The target is a DUF1320 domain-containing protein from Polyangiaceae.

Target sequence: MSCYVTIEDVRDLGTLPEEDIDQLEAQYPGITLRLATKISGQFDARLIKRYAAPFQEPYPDSLVDNVARVVAYRLTLKRGFNPSSEQDQLIKEEKDEALAWLKEAADSEKGLIELPRRQETPGGSSAIDKGGPFGYSEANPYLWTDAQAREPRYGE

Starting minibinder sequence: QRIRDMSREELLRDFYRIRAILKDGPDSEEYREALRKFGSENAMYIYKEDLIDRLFDLGIPVDDQ

Computed backbone of the complex, before any changes:
């Protein structure tokens, strides 16, 4: 299970006040680590087809920063997001930027150079080529479902 | 309905619906109905994140953009 950020990385963003983080940790011990682990895994799930995820240390600074931004946002939701707060709006904007970064990494034509690429298998032996998706109810957590790719009804 | 009890189909339907509602913004009737159901925009965002987390736990990563 990957964990690309520490509580110090979240504090170092300078957006969510340290006292809010400390209060959340007092009320929900270990919440920052649990969120960091969950968000890191969600990033891995989007990156695993193209890159050598899970990544090894040292992690690229952009990966750490963008995971931390999403973690800070999740903490802010847990605390209670205040739409009238300029600081809370900044946290949300940084989360949107982090997700845009992730989409560029995963979906753009060239991807991102700073992320180590997955070593290709010869001869097009990817799971996609060999059988396509077999029963998405099976435990294959890193293969996108055909339901989203084939039947965009869920996107309506 | 509790997220833990929802089928994969229900989770995906609700995720894409709430994502679209939040993207379209407060001028739509769907947004106003959702606001009544959830009580606040904050609650709607929390619901979306909970759906993403559950879908991820079931091996279905989704695009939150």
């Amino acid at each position: 299970m990957s964990c690309y950020v520490t509580i110090e990385d979240v504090r170092d963003l300078g957006t969510l006040p340290e006292e809010d983080i400390d209060q959340l940790e007092a009320q929900y011990p270990g919440i920052t680590l649990r969120l960091a682990t969950k968000i890191s895994g969600q990033f891995d799930a989007r990156l695993i087809k193209r890159y050598a995820a899970p990544f090894q240390e040292p992690y690229p600074d952009s990966l750490v920063d963008n995971v931390a931004r999403v973690v800070a946002y999740r903490l802010t939701l847990k605390r209670g997001f205040n739409p009238s707060s300029e600081q809370d709006q900044l946290i949300k904007e940084e989360k949107d930027e982090a997700l845009a970064w992730l989409k560029e990494a995963a979906d753009s034509e060239k991807g991102l150079i700073e992320l180590p690429r997955r070593q290709e298998t010869p001869g097009g032996s990817s799971a996609i080529d060999k059988g396509g998706p077999f029963g998405y109810s099976e435990a294959n957590p890193y293969l996108w479902t055909d339901a989203q790719a084939r039947e965009p009804r869920y996107g309506e | 309905q509790r997220i833990r009890d929802m089928s994969r189909e229900e989770l995906l339907r609700d995720f894409y619906r709430i994502r679209a509602i939040l993207k379209d913004g407060p001028d739509s009737e769907e947004y106003r109905e959702a606001l009544r159901k959830f009580g606040s925009e904050n609650a709607m965002y929390i619901y979306k994140e909970d759906l993403i987390d559950r879908l991820f736990d079931l091996g279905i990563p989704v695009d939150d953009q």

Every structure and binding outcome described here was computed, and none was measured in an experiment.

## Design 1: V62Q

The first swap replaced Val62, in the binder's C-terminal loop, which only grazed the target's Arg46. Predicted binding was weaker, and the starting design remained the incumbent. The variant could not be placed reliably on the target. The loop may favor the compact valine over a longer side chain, but so faint a contact does little to explain the loss.

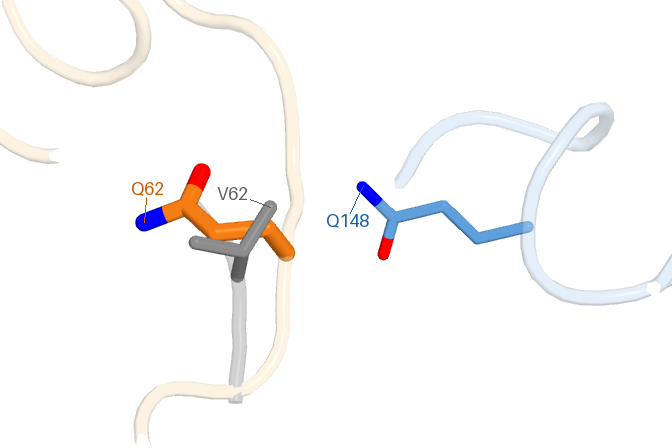
V62Q laid onto the earlier pose near the target's Gln148, with the old side chain in gray, the new one in orange and target residues in blue. Only one of the repeated predictions is pictured each time, with dashes for its possible hydrogen bonds; some don't hold up in repeat predictions, and the text doesn't count them.

## Design 2: F56R

Phe56, on the binder's third helix, lay against the target's Gly41, Gln42 and Ala45. With arginine there, the modelled interaction got much weaker, and no dependable pose emerged. Glycine and alanine leave a shallow surface that a flat ring can cover, and a flexible, charged chain probably covers it poorly. The swap also brought a positive charge toward the target's Lys38 and Arg46.

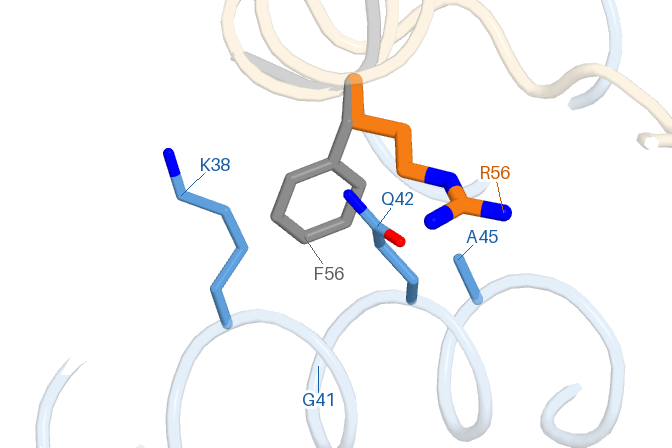
F56R laid onto the earlier pose, with the target's Lys38, Gly41, Gln42 and Ala45.

## Design 3: G59M

Gly59 sat in the loop just after the binder's third helix and had no lasting contact with the target. Methionine weakened predicted binding and left the position of the binder uncertain. No lost contact accounts for this. Glycine can adopt backbone angles that other residues resist, so it may be needed for the turn that leads into the binder's tail.

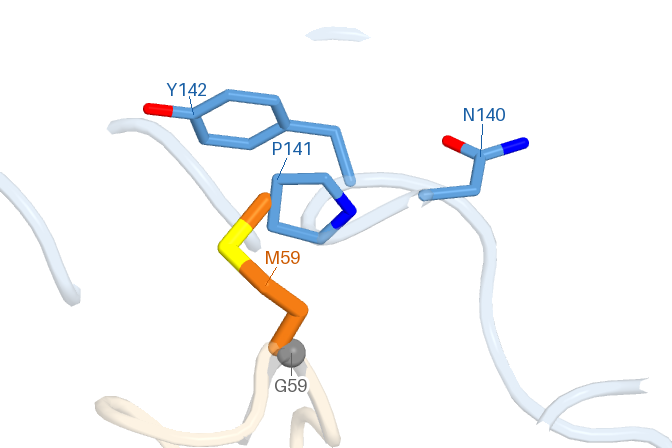
G59M laid onto the earlier pose, with the target's Asn140, Pro141 and Tyr142.

## Design 4: E9Q

This swap removed the charge from Glu9, a residue on the binder's first helix that did not engage the target. Predicted binding was about the same, so the incumbent stayed. Gln9 made no steady contact either. The pose shifted: the binder's Asn42 gained a hydrogen bond to the backbone of the target's Phe81, while the binder's Asp53 lost its salt bridge to the target's Lys38. The two changes may have offset each other.

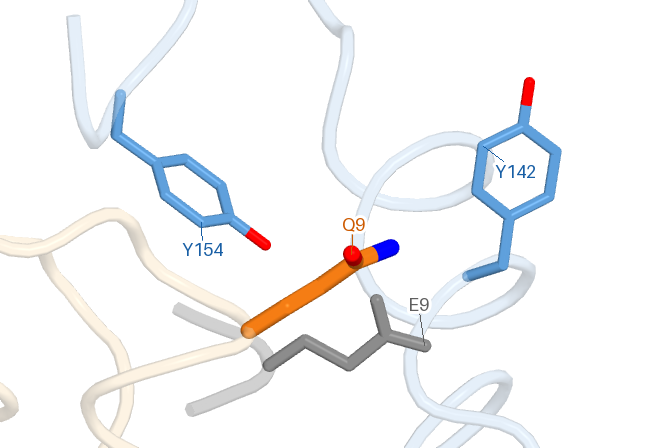
E9Q, shown with the target's Tyr142 and Tyr154.

## Design 5: D53S

Asp53, on the binder's third helix, formed salt bridges with the target's Lys38 and Arg74, packed against Lys38 and hydrogen-bonded to the target's Gln42. Serine made the modelled interaction far weaker. No convincing complex was found. A short, neutral hydroxyl cannot balance two positive side chains, so the swap probably dismantled this whole polar network.

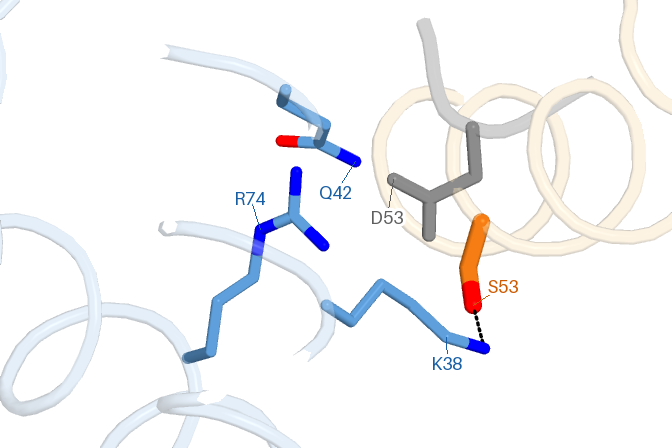
D53S, shown with the target's Lys38, Gln42 and Arg74.

## Design 6: R32Y

Tyrosine replaced Arg32, which lay on the binder's second helix with no regular target partner. The modelled interaction was essentially unchanged, and the swap was not kept. Although the pose moved somewhat, Tyr32 also stayed clear of the target. Trading a charge for a ring probably mattered little so far from the interface.

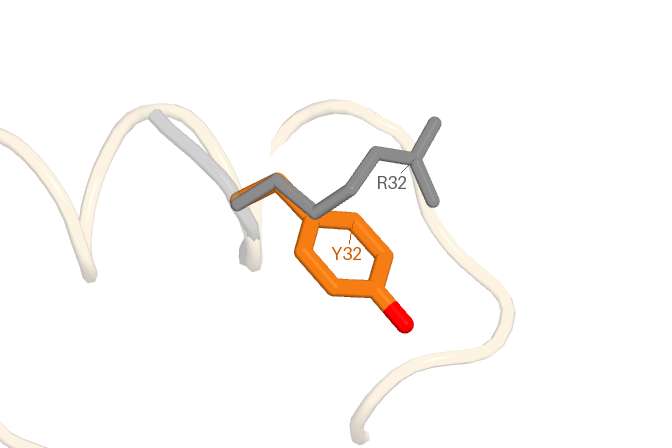
R32Y, with no target residue close enough to be drawn.

## Design 7: R8Q

Arg8, on the binder's first helix, had no persistent contact with the target and was changed to glutamine. Predicted binding held level, leaving the incumbent in place. Gln8 found no partner of its own. As in design 4, the pose shifted and the binder's Asn42 gained a hydrogen bond to the backbone of the target's Phe81, again with no evident benefit.

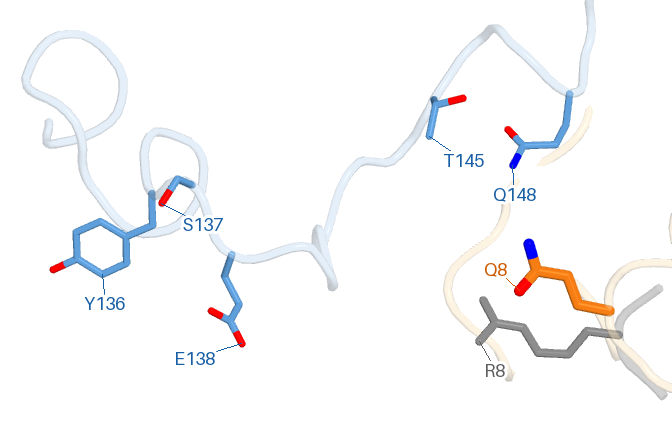
R8Q, shown with the target's Tyr136, Ser137, Glu138, Thr145 and Gln148.

## Design 8: V62I

The binder's Val62, with its faint contact to the target's Arg46, was swapped for isoleucine, which is just one carbon larger. The modelled interaction got weaker, and the variant had no well-defined pose. Both a polar and a hydrophobic replacement had now lost ground, so polarity alone was unlikely to be the problem. Each was larger than valine, which suggests limited room, although the contacts do not show a cause.

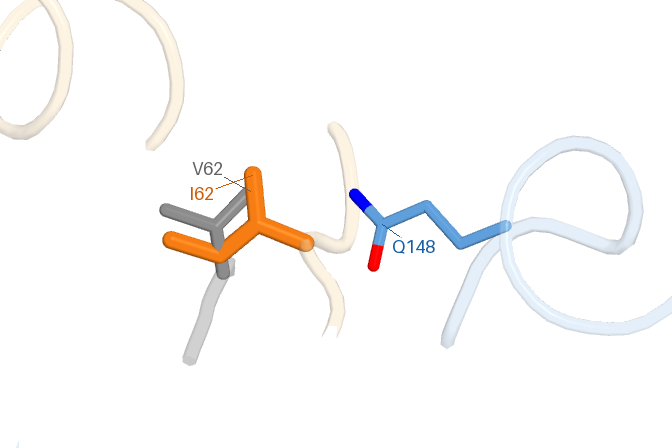
V62I laid onto the earlier pose, near the target's Gln148.

## Design 9: N42F

The binder's Asn42, near the start of its third helix, rested against Phe81 in a target loop. Putting phenylalanine there made predicted binding much weaker. The binder no longer settled in a trustworthy position. Two aromatic rings can pack well together, but this one was probably too bulky for the space beside the target's loop, and it offered no hydrogen-bonding group.

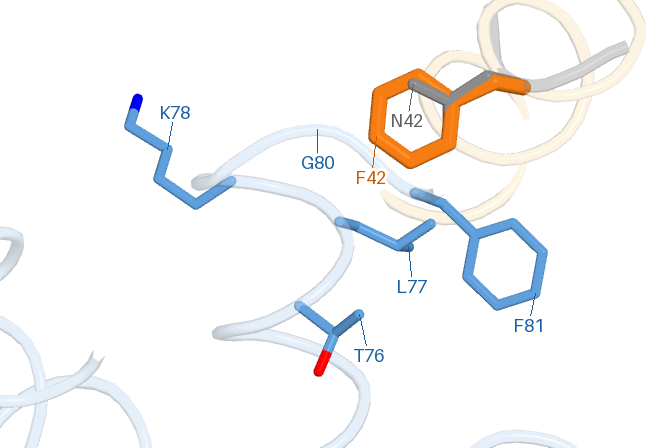
N42F laid onto the earlier pose, with the target's Thr76, Leu77, Lys78, Gly80 and Phe81.

## Design 10: N42T

The same binder residue, Asn42, which leaned on the target's Phe81, was next changed to threonine. Predicted binding was stronger, and this design became the incumbent.

Thr42 made light contact with the target's Leu77, Phe81 and Pro83. In the shifted pose, the binder's Asp63 packed against the target's Arg46, while the binder's Asp53 lost its salt bridge to the target's Lys38. Threonine is small and carries both a methyl and a hydroxyl, so it may suit this hydrophobic edge without the crowding suspected for phenylalanine.

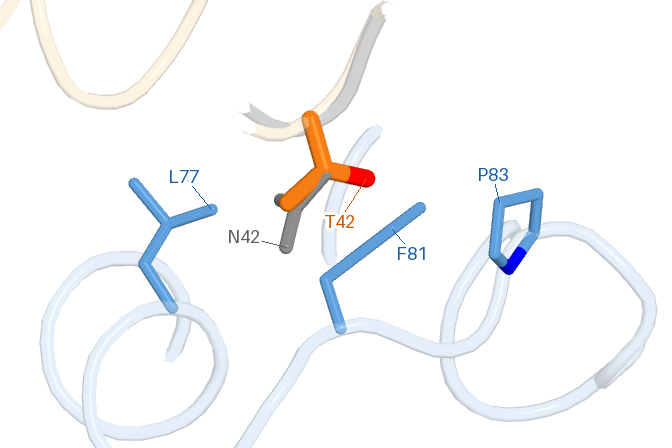
N42T with the old binder laid onto the new pose, beside the target's Leu77, Phe81 and Pro83.

## Design 11: E49D

Glu49, midway along the binder's third helix, packed against the target's Arg74 and formed a salt bridge with it. Aspartate, placed there in the N42T incumbent, weakened the modelled interaction sharply. No reliable pose was obtained. The charge was preserved but the side chain was one carbon shorter, which suggests that the carboxylate needs glutamate's reach to meet the arginine.

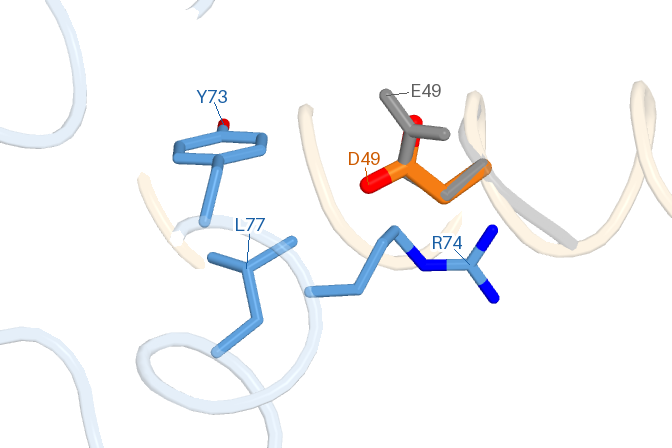
E49D laid onto the earlier pose, with the target's Tyr73, Arg74 and Leu77.

## Design 12: E49S

This design put serine in place of the binder's Glu49, the salt-bridge partner of the target's Arg74. Predicted binding was far weaker, and the arrangement of the complex was again unresolved. Serine has neither the length nor the charge of glutamate. Together with the aspartate result, this points to a need for a long acidic side chain.

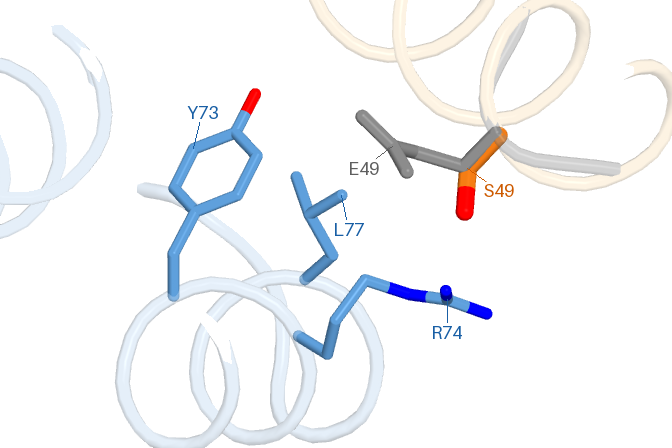
E49S laid onto the earlier pose, with the target's Tyr73, Arg74 and Leu77.

## Design 13: F56Y

Tyrosine replaced the binder's Phe56, whose ring covered the target's Gly41, Gln42 and Ala45. The modelled interaction got stronger, giving a new incumbent with both N42T and F56Y.

The binder took a different pose, yet Tyr56 packed against the same three target residues. Unlike arginine, tyrosine preserved the flat ring. Its hydroxyl may suit the polar surroundings of this patch, but no new hydrogen bond was seen, so the contacts leave the gain unexplained.

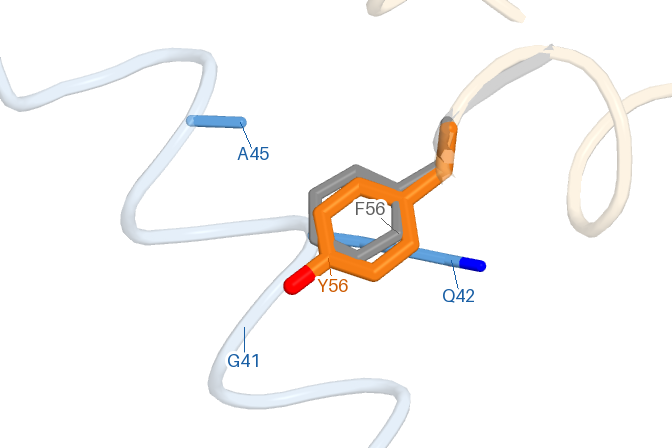
F56Y with the old binder laid onto the new pose, beside the target's Gly41, Gln42 and Ala45.

## Design 14: A20R

Ala20, on the binder's first helix and out of contact with the target, was swapped for arginine. There was little change in predicted binding, and the incumbent stood. The pose differed, but Arg20 formed no lasting contact. The long, charged side chain was probably tolerated because it lay away from the interface.

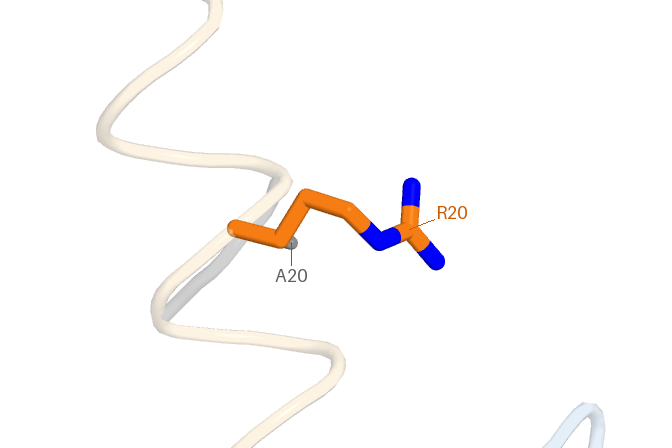
A20R with the old binder laid onto the new pose and no target residue near enough to draw.

## Design 15: D57E

Asp57, near the end of the binder's third helix, had no steady target contact and was lengthened to glutamate. Predicted binding became stronger, and D57E joined N42T and F56Y in the incumbent.

Glu57 did not engage the target either, but its neighbors rearranged as the pose shifted. The binder's Tyr56 left the target's Gly41 and packed against the target's Arg46, which also gained a hydrogen bond from the backbone of the binder's Val62. The binder's Pro61 lost contact with the target's Ala45. The benefit was probably indirect: glutamate favors a helix more than aspartate does and may have steadied this end of it.

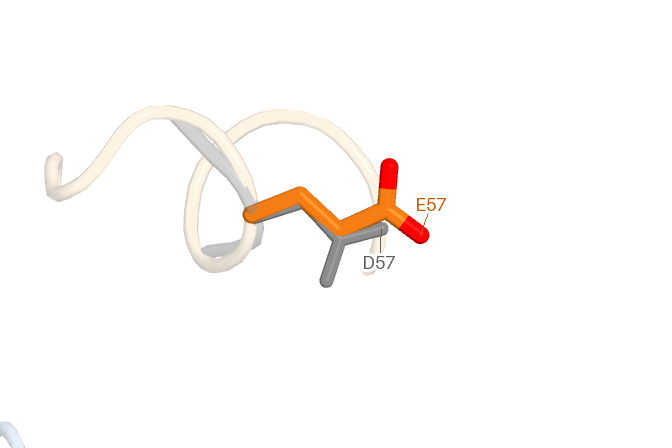
D57E with the old binder laid onto the new pose and no target residue within drawing distance.

## Design 16: Y56T

The binder's Tyr56, now packed against the target's Gln42, Ala45 and Arg46, was changed to threonine. The modelled interaction got much weaker. The binder adopted a different pose, in which Thr56 lay against the target's Leu77 instead. Threonine retained a hydroxyl but had no ring, so this result, like that for arginine, suggests that a broad aromatic surface holds this part of the binder in place.

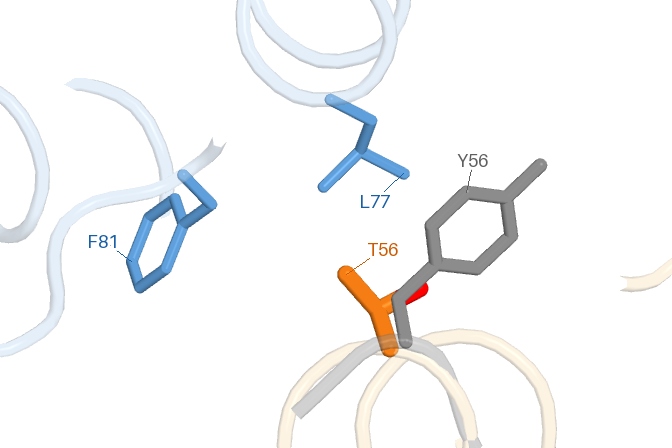
Y56T with the old binder laid onto the new pose, beside the target's Leu77 and Phe81.

## Design 17: E41Q

Glu41, at the start of the binder's third helix, made no consistent contact with the target and was neutralized to glutamine. Predicted binding stayed about where it was, and the swap was not carried forward. Gln41 brushed the target's Pro83, and a shift in pose returned the binder's Pro61 to the target's Ala45. These peripheral contacts seem to have added little.

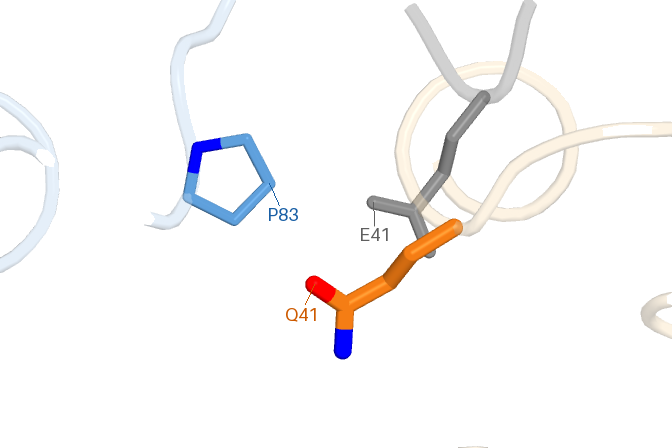
E41Q, shown with the target's Pro83.

## Design 18: G25Y

Gly25, in the loop between the binder's first two helices, had no stable contact with the target and was replaced by tyrosine. The modelled interaction was neither clearly stronger nor weaker, so the incumbent remained. The pose differed, but the new ring found no target partner. Unlike the binder's Gly59, this glycine appeared replaceable, perhaps because its loop lay away from the binding surface.

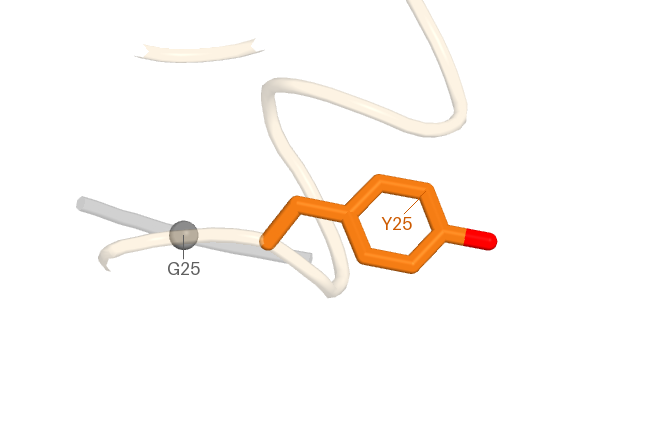
G25Y with the old binder laid onto the new pose and no target residue close enough to show.

## The final design

The best design overall was design 15, carrying N42T, F56Y and D57E. Its predicted binding was far stronger than that of the starting design, and its interface was modelled with confidence.

Final sequence: QRIRDMSREELLRDFYRIRAILKDGPDSEEYREALRKFGSETAMYIYKEDLIDRLYELGIPVDDQ

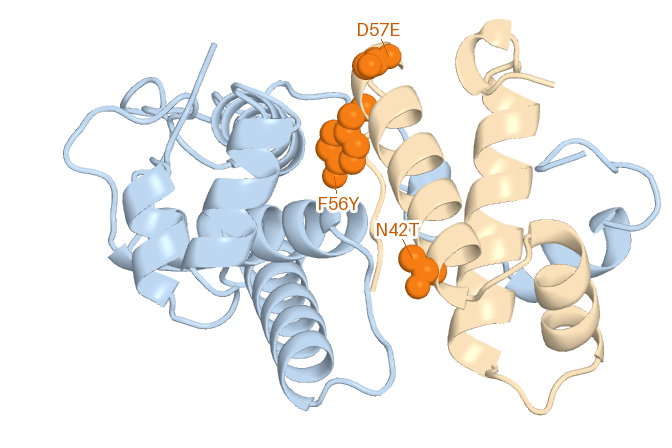
The whole final complex, with the target in pale blue, the binder in pale orange and the side chains that differ from the start as orange spheres.

## What this target wants from a binder

The predictions favored a helix that presents two acids to a basic patch on the target's helices. In the final model, the binder's Glu49 packed against the target's Tyr73 and Arg74 and formed a salt bridge with Arg74. The binder's Asp53 bridged the target's Lys38 and Arg74 and hydrogen-bonded to its Gln42. Shortening Glu49, or replacing either acid with serine, carried a large predicted cost.

At binder position 56, the predictions favored an aromatic ring, tyrosine over phenylalanine, against the target's Gln42, Ala45 and Arg46, with glutamate next to it at 57. At binder position 42 they favored a small polar residue, and the final Thr42 hydrogen-bonded to the backbone of the target's Phe81. Arginine or threonine at 56 and a bulky ring at 42 were strongly disfavored.

The binder's tail extended the interface. Its Pro61 and the backbone of its Val62 met the target's Arg46, its Asp63 paired with the target's Lys103, and its Asp64 and Gln65 lay against the target's Leu99. The predictions favored keeping the binder's Gly59 and Val62 over the larger residues tried.

The binder's Tyr45 and Ile46 packed against the target's Lys92 and Leu77, respectively, but were never varied. Also untested were two like-charge pairs, binder Lys48 near target Lys95 and binder Asp63 near target Asp107. The swaps at binder positions 8, 9, 20, 25, 32 and 41 made little predicted difference, so the predictions favored changes along the contact-bearing stretch of the third helix, provided its two key acids and its ring at 56 were preserved.